Side-chain swaps in a minibinder against a Chlamydomonadales histidine phosphatase family protein

A tryptophan stood out on the helical site of this target, a histidine phosphatase family protein from Chlamydomonadales. Leucines and alanines surrounded it, with arginines at the edges.

Target sequence: MNETAGPKSSALPCGFIVMRHGRREDTDNPLWQVQARFPFDTPLSASGKEIMEAANRLKQAGRTIDVVYTSPFLRCLQTSEQLIRALGCENIPVFVHQGLSEVHSPHLLFKASRPSLSQRARYWLWRASYSSHSRPARQRFTRKARILDGSWPQVPESEYSATLRFRQVILELAAKHPGQQVLLVSHGKSVQVAHEALGCPQRVQQVGFAGFIACRPKSEQPQGQQQQGQGQDQQRPTEAGEQRQERAGEQGGDRTSGGVQWGDFGLDPQVPSFGVEFYT

Starting binder, 65 residues: SDDEDDDEFKDKFVKEFEVYLDKLVPFLEELEKTSGMSDDDFDDYPDDVFEEAFTDFWEAFKKRR

The two are predicted to dock like this:
Amino acid sequence: MNETAGPKSSALPCGFIVMRHGRREDTDNPLWQVQARFPFDTPLSASGKEIMEAANRLKQAGRTIDVVYTSPFLRCLQTSEQLIRALGCENIPVFVHQGLSEVHSPHLLFKASRPSLSQRARYWLWRASYSSHSRPARQRFTRKARILDGSWPQVPESEYSATLRFRQVILELAAKHPGQQVLLVSHGKSVQVAHEALGCPQRVQQVGFAGFIACRPKSEQPQGQQQQGQGQDQQRPTEAGEQRQERAGEQGGDRTSGGVQWGDFGLDPQVPSFGVEFYT
Amino acid sequence: SDDEDDDEFKDKFVKEFEVYLDKLVPFLEELEKTSGMSDDDFDDYPDDVFEEAFTDFWEAFKKRR
């Protein structure tokens, strides 16, 4: 037998998980921010249990991880480290991508609608320090994480801009890994955006610490009825429409330049979401 | 190694940039008080002052090595 899997099914990742960082130190210790050199870059709380709970959910589902992308924020680096240790996969590659950063709004970065000149200077120092000192977070891994040359979000960043950024970055990173399971560690907005991008009918109300959704290709089917229509869609005369939709989707974050689109994915029925609350 | 030398170079940059920012912030605060320039004038720019400062300082610093 010389047949291989079809190019479309083999060109997609096995799945991807979008996860919020674990419990923040400044949640448990309000004084931490007063003394911090970079108050917007809080580490994880020592008392949080949510990362271990998320890891247990993934273990129960038999889910392995082949690659991690993480936000440059310290709490996300630490979440990535703790999670891969809990899953027993410490040897997988870990990448830091600036496009997975928190929403760069004044409230989320500075807890202020009008940040002071000092707060803004501290942010730019942090950014400079991160670019030349991205190793502080890597010093906490047993392996050095690789820093990707990604773009930082604008300051300030609107909610709309952050939505487009997360839609584009998450899909692009997942699409780089055919046949692999990808973990993306980021912030609560990223989980909400991914859920909305899948076209799910429920709206996300809140993403808890270490809250995640798991996504997989729609071409992987549950038993039965979906087999009836799949084989013919590849031959349909919608190629001109696909070309137009592909170009429009790239601007809206719906499609990668390589042709992978959000519509190729749905929630993984084998891995219920964790820590995500929906409106009733 | 080359990675350690590059990190040391960048660490030195960050230390010097911090000293520069420690002088820049009070200067900008004083400028706002004496010129009649409002906080809104600075807030309407998406960090252009600090982005320019970073860019200019980094380019000058790179020329030293």
């Amino acid at each position: 037998m010389n047949e291989t899997a079809g190019p479309k099914s083999s060109a997609l990742p096995c799945g991807f998980i979008v996860m919020r960082h674990g419990r923040r130190e400044d949640t448990d210790n309000p004084l931490w921010q007063v003394q911090a050199r970079f108050p917007f870059d809080t580490p994880l709380s020592a008392s949080g249990k949510e990362i271990m709970e998320a890891a247990n959910r993934l273990k129960q589902a038999g889910r392995t991880i082949d690659v991690v992308y993480t936000s440059p924020f310290l709490r996300c680096l630490q979440t990535s480290e703790q999670l891969i240790r809990a899953l027993g996969c410490e040897n997988i590659p870990v990448f830091v991508h600036q496009g997975l950063s928190e929403v760069h709004s004044p409230h989320l970065l500075f807890k202020a609608s009008r940040p002071s000149l000092s707060q803004r200077a501290r942010y730019w120092l942090w950014r400079a320090s991160y670019s030349s000192h991205s190793r502080p977070a890597r010093q906490r891994f047993t392996r050095k994480a690789r820093i990707l040359d990604g773009s930082w979000p604008q300051v300030p960043e609107s909610e709309y801009s952050a939505t487009l950024r997360f839609r584009q970055v998450i899909l692009e990173l997942a699409a780089k890994h055919p046949g692999q399971q990808v973990l993306l560690v980021s912030h609560g907005k990223s989980v909400q955006v991914a859920h909305e991008a899948l076209g799910c009918p429920q709206r996300v109300q809140q993403v808890g610490f270490a809250g995640f959704i798991a996504c997989r290709p729609k071409s992987e089917q549950p038993q039965g009825q979906q087999q009836q229509g799949q084989g013919q869609d590849q031959q349909r005369p919608t190629e001109a429409g696909e070309q137009r939709q592909e170009r429009a989707g790239e601007q809206g974050g719906d499609r990668t330049s390589g042709g992978v689109q959000w519509g190729d994915f749905g929630l993984d029925p084998q891995v219920p979401s964790f820590g995500v609350e929906f409106y009733t | 190694s080359d990675d350690e030398d590059d990190d040391e170079f960048k660490d030195k940059f960050v230390k010097e940039f911090e000293v520069y920012l420690d002088k820049l912030v009070p200067f900008l605060e004083e400028l706002e008080k004496t010129s009649g320039m409002s906080d809104d004038d600075f807030d309407d720019y998406p960090d252009d002052v600090f982005e320019e400062a970073f860019t200019d300082f980094w380019e000058a610093f790179k020329k030293r090595r």

All structures and effects came from comparing computed models, and none was measured. Below, Arg37 and residues numbered above 100 belong to the target, and all others to the binder. Each mutant was built on and compared with the baseline, the best design up to that point.

1. Leu28Trp changed a helix 1 residue resting on target Leu117, and Glu51Phe a helix 2 residue lying against Trp124. For binding to the target, the pair was predicted to be strongly detrimental. The binder could not be placed reliably, perhaps because the larger rings did not fit.

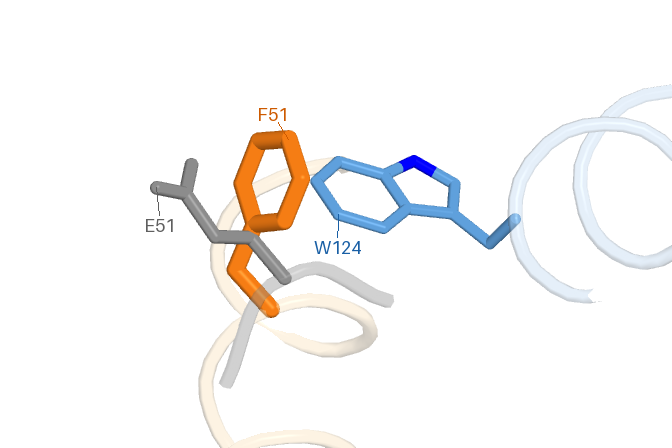
Glu51Phe overlaid on the baseline pose beside Trp124, with the old side chain gray, the new one orange and the target blue. Here and below, any dashes link polar atoms that lie close in one sampled model; a bond that most other predictions lack is treated as absent in the text.

2. Asp11Ala, Phe17Glu and Leu28Val altered helix 1, where Asp11 grazed target Ser132, Phe17 covered Leu125 and Ala128, and Leu28 met Leu117. Under these swaps, predicted affinity went down sharply. No dependable complex emerged. Putting a carboxylate against nonpolar side chains was a plausible cause, though it was not tested alone.

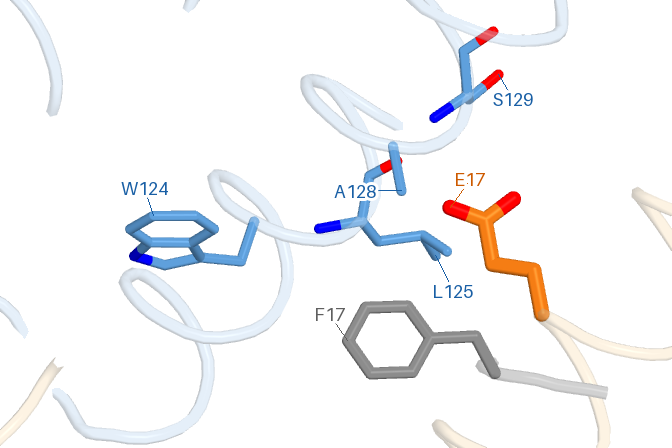
Phe17Glu overlaid on the baseline pose, with target Trp124, Leu125, Ala128 and Ser129.

3. Asp7Ser and Glu18Lys replaced acids paired with target Arg135 and with Arg37 and Arg122, respectively, while Phe54Leu replaced a ring on Trp124 and Ala128. Honestly, the modelled mutant looked like a long step backward. Its position was uncertain, possibly reflecting lost salt bridges and a lysine facing like charges.

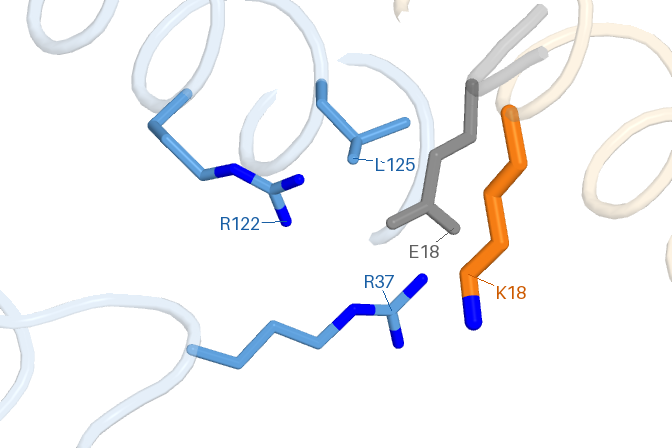
Glu18Lys overlaid on the baseline pose, with target Arg37, Arg122 and Leu125.

4. Leu21Phe enlarged a helix 1 residue on target Ala121 and Leu125. In helix 2, Asp39Tyr replaced an acid brushing Arg114, and Pro46Ser a residue with no lasting contact. The complex was predicted to bind far more tightly than the baseline, and all three swaps were carried forward. In a shifted pose, Phe21 also reached Trp124, and Ser46 skimmed Leu117 and Arg120. Tyr39 lay against Arg114, Pro115 and Arg120, hydrogen bonding to Arg120 and the Pro115 backbone. Binder Asp22 and Glu32 gained salt bridges to Arg37 and Arg120, respectively, while Glu18 lost its bridge to Arg122. Broader aromatic packing and the hydrogen bonds probably helped, but no swap could be credited alone.

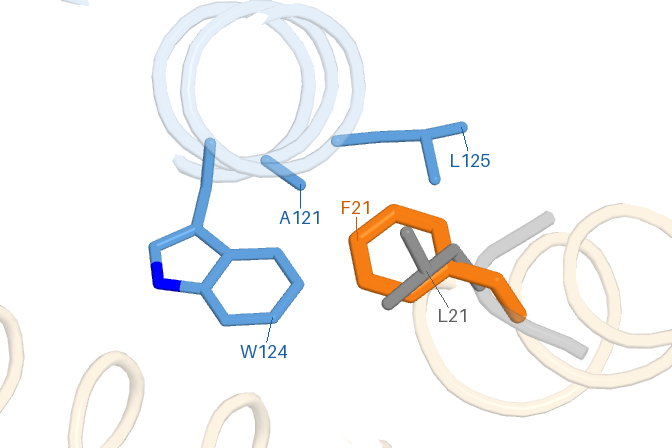
Leu21Phe with target Ala121, Trp124 and Leu125, the old binder overlaid on the new pose.

5. Asp11Ala, Glu18Pro and Asp47Thr removed acids that respectively grazed target Arg135, leaned on Leu125 and brushed Trp124. For predicted binding, the set was highly detrimental. Pro18 still met Leu125, but binder Val14 left Ser129 and Val25 left Ala121. Proline cannot donate a backbone hydrogen bond and may have distorted helix 1.

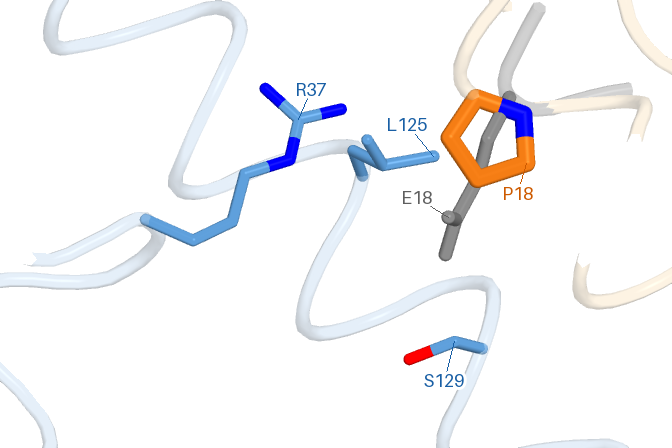
Glu18Pro with target Arg37, Leu125 and Ser129.

6. Asp3Leu changed a residue with no regular partner, and Val25Asn one seated on target Ala121. Under these helix 1 swaps, computed affinity fell steeply. Leu3 stayed unengaged, while Asn25 hydrogen bonded to Ser118. That bond may have been a poor trade for valine's nonpolar contact.

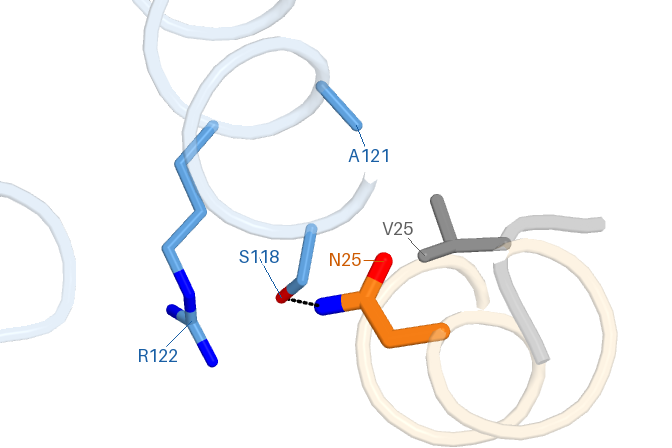
Val25Asn with target Ser118, Ala121 and Arg122.

7. Phe50Leu and Glu51Lys changed helix 2 neighbors, the first pressed against target Ala121 and Trp124, the second just reaching Trp124. In the prediction, this mutant looked like a major setback. It had no trustworthy placement. Leucine may have covered the tryptophan poorly, and lysine added positive charge near an arginine-rich surface.

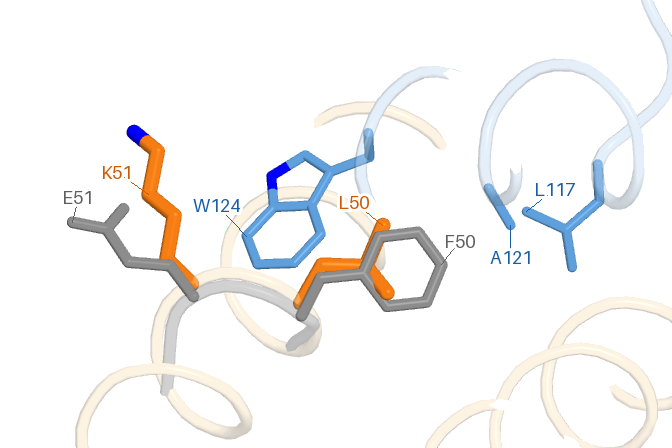
Phe50Leu and Glu51Lys overlaid on the baseline pose, with target Leu117, Ala121 and Trp124.

8. Asp7Glu, Phe17Gly and Asp47Ile came together. Asp7 had skimmed target His133 and Arg135, Phe17 had rested on Trp124 and Leu125, and Asp47 had grazed Trp124. The complex was expected to bind much less tightly than the baseline. Its arrangement was unresolved, plausibly because glycine both removed a ring and loosened helix 1.

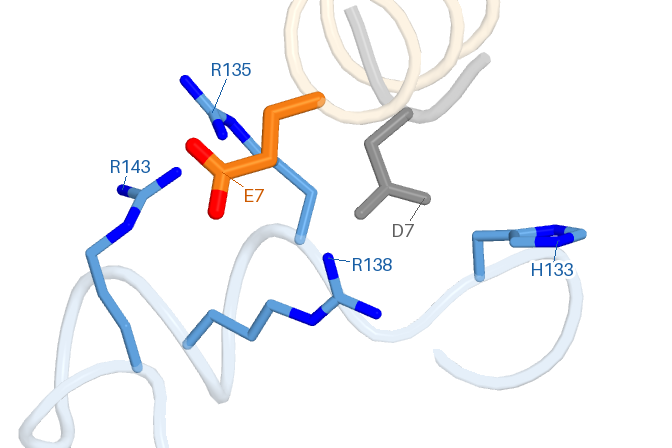
Asp7Glu overlaid on the baseline pose, with target His133, Arg135, Arg138 and Arg143.

9. Asp7Asn neutralized the acid near target His133 and Arg135, and Phe21Tyr added a hydroxyl to the ring on Ala121, Trp124 and Leu125. For modelled binding, the pair was severely detrimental. Tyr21 kept those partners, but the binder moved, Asp22 lost Arg37, and Glu32 traded Arg120 for Arg114. The hydroxyl may have been awkward to bury, although the lost charge could also have mattered.

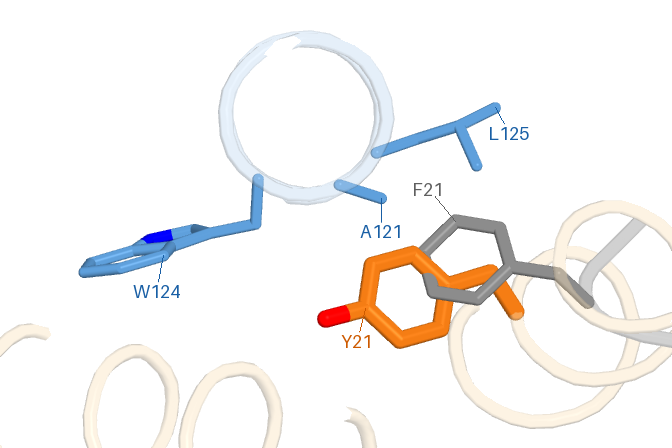
Phe21Tyr with target Ala121, Trp124 and Leu125.

10. Ser46Tyr and Asp47Glu enlarged helix 2 residues in light contact with the target, the first at Leu117 and Arg120, the second at Trp124. Under these swaps, expected affinity dropped a long way. Tyr46 settled against both its partners, and Glu47 brushed Trp124 and Arg127. The contacts did not explain the loss.

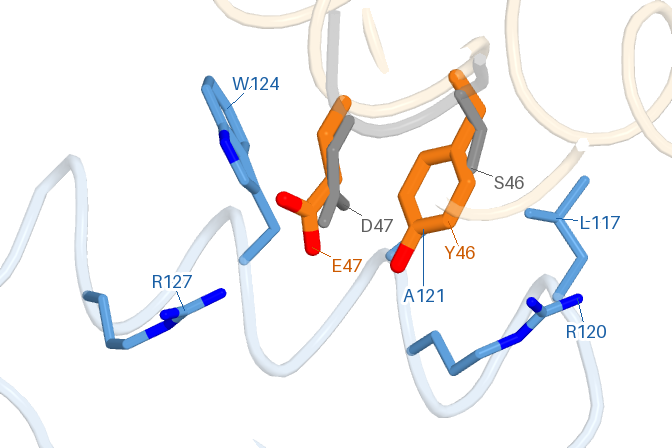
Ser46Tyr and Asp47Glu with target Leu117, Arg120, Ala121, Trp124 and Arg127.

11. Lys10Thr, Phe21Ile and Asp22Pro altered helix 1, where Lys10 grazed target Ser132, Phe21 covered Ala121, Trp124 and Leu125, and Asp22 paired with Arg37. Honestly, the computed mutant looked like a step backward. The pose moved, Ile21 only skimmed its partners, Pro22 held none, and Tyr39 lost its bond to Pro115. A smaller side chain beside a helix-straining proline probably loosened the fit.

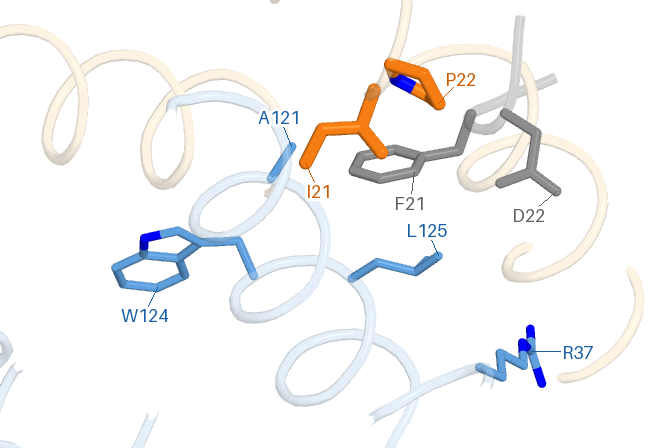
Phe21Ile and Asp22Pro with target Arg37, Ala121, Trp124 and Leu125.

12. Lys10Tyr and Leu28Ile changed residues brushing target Ser132 and Leu117, respectively, and Glu32Ser removed an acid paired with Arg120. The complex was predicted to bind far less tightly than the baseline. No credible binding mode appeared. The missing salt bridge was one possible cause.

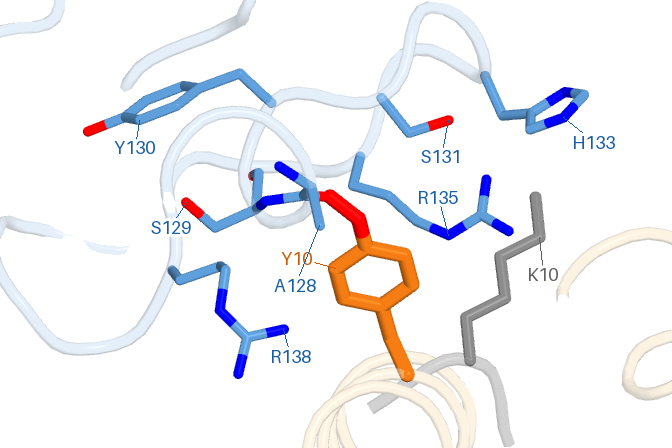
Lys10Tyr with target Ala128, Ser129, Tyr130, Ser131, His133, Arg135 and Arg138.

13. Asp41Glu, Glu51Lys and Asp56Ala changed helix 2 acids, of which only Glu51 touched the target, lightly, at Trp124. For binding, the set was computed to be detrimental. Lys51 lay against Trp124, while the others remained unengaged. Reduced negative charge may have weakened attraction to this basic site.

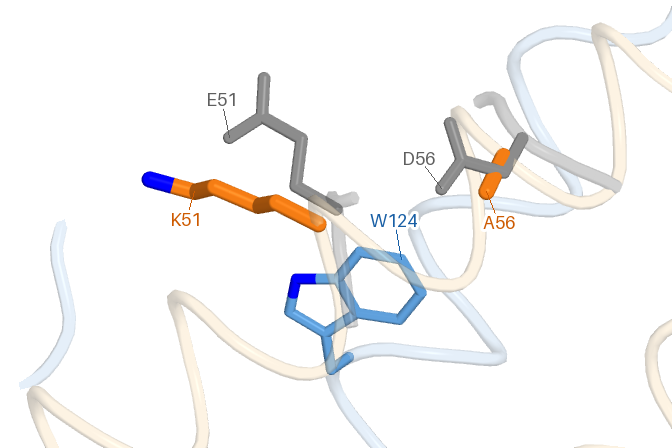
Glu51Lys and Asp56Ala with target Trp124.

14. Phe21Leu and Phe50Arg replaced rings that met target Ala121 and Trp124 from different helices. Under this pair, predicted affinity went down greatly. The binder found no definite position. Since the starting design had accommodated Leu21, suspicion fell more on Arg50, a charge aimed at a nonpolar patch.

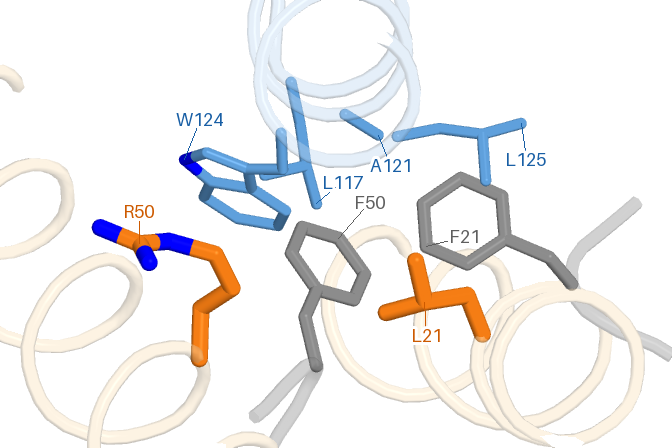
Phe50Arg and Phe21Leu with target Leu117, Ala121, Trp124 and Leu125.

15. Asp22Glu lengthened the acid paired with target Arg37, Val25Leu enlarged the residue on Ala121, and Phe54Met replaced the ring on Trp124 and Ala128. As modelled, the mutant looked like a large step back. Met54 kept its partners, but Glu22 had none and Leu25 only grazed Leu117 and Ala121. The binder shifted, losing Tyr39's hydrogen bonds and Glu32's bridge to Arg120, which likely contributed.

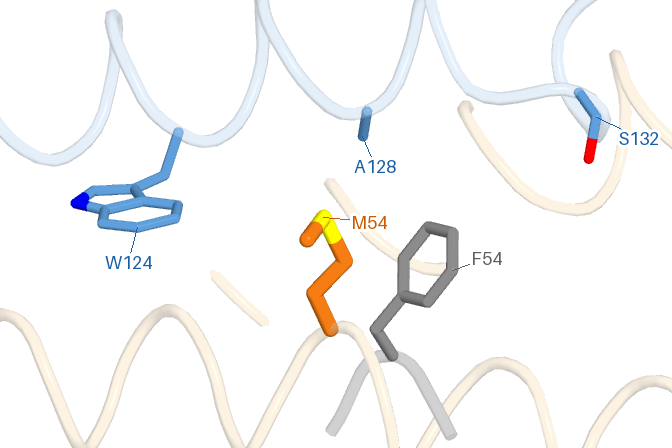
Phe54Met with target Trp124, Ala128 and Ser132.

16. Phe21Leu and Phe50His changed the rings sharing target Ala121 and Trp124, alongside Asp40Glu at a position without a stable contact. The complex was expected to bind much more weakly than the baseline. Its geometry could not be settled. Histidine, though aromatic, may have been too polar here, especially with less bulk at position 21.

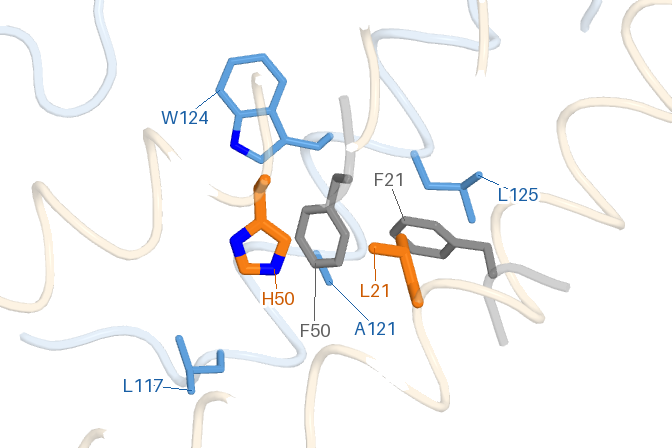
Phe50His and Phe21Leu with target Leu117, Ala121, Trp124 and Leu125.

17. Lys10Phe and Val14Ile changed successive turns of helix 1, where Lys10 skimmed target Ser132 and Val14 rested on Ser129. For binding to the target, the pair was predicted to be beneficial, and both were kept. Phe10 lay against Ser132, and Ile14 spanned both serines. Binder Asp7 gained a salt bridge to Arg135, and Glu18 and Asp22 to Arg122, though Asp22 left Arg37 and Phe42 left Leu117. Fuller packing and removal of a positive charge probably helped, but the swaps were not separated.

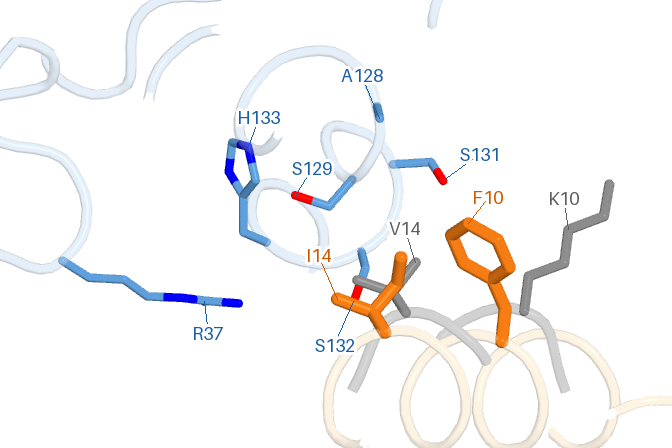
Val14Ile and Lys10Phe with target Arg37, Ala128, Ser129, Ser131, Ser132 and His133.

The best design was mutant 17, carrying Lys10Phe, Val14Ile, Leu21Phe, Asp39Tyr and Pro46Ser. It was predicted to bind far better than the start, with a confidently modelled interface.

Final sequence: SDDEDDDEFFDKFIKEFEVYFDKLVPFLEELEKTSGMSYDDFDDYSDDVFEEAFTDFWEAFKKRR

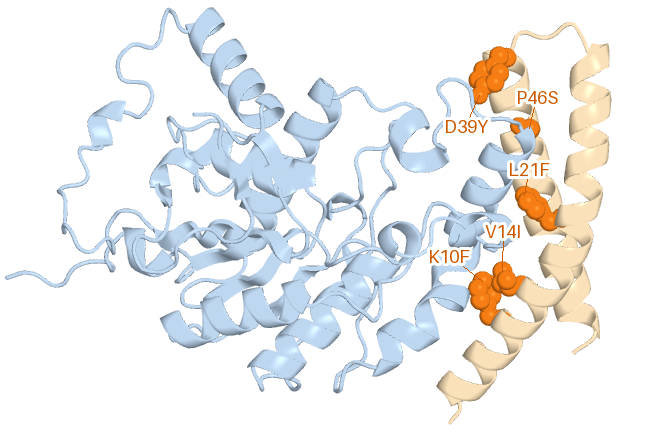
The final complex, with the target pale blue, the binder pale orange and side chains differing from the start as orange spheres.

The predictions favored phenylalanines at binder positions 17, 21, 50 and 54, gathered around target Trp124 and nearby Ala121, Leu125 and Ala128, with a compact valine at 25. At one end they favored Tyr39, hydrogen bonded to Pro115 and Arg120, and a small residue at 46. At the other they favored nonpolar bulk at 10 and 14, against Ser129 and Ser132. Acids lined the rim: Asp7 and Asp11 for target Arg135, Glu18 for Arg37 and Arg122, Asp22 for Arg122, and Glu32 and Asp43 for Arg120. The predictions disfavored smaller or more polar replacements for the central rings, proline or glycine within helix 1, and removal or reversal of those acids. Every mutant combined swaps, so each preference at a single position remained an inference.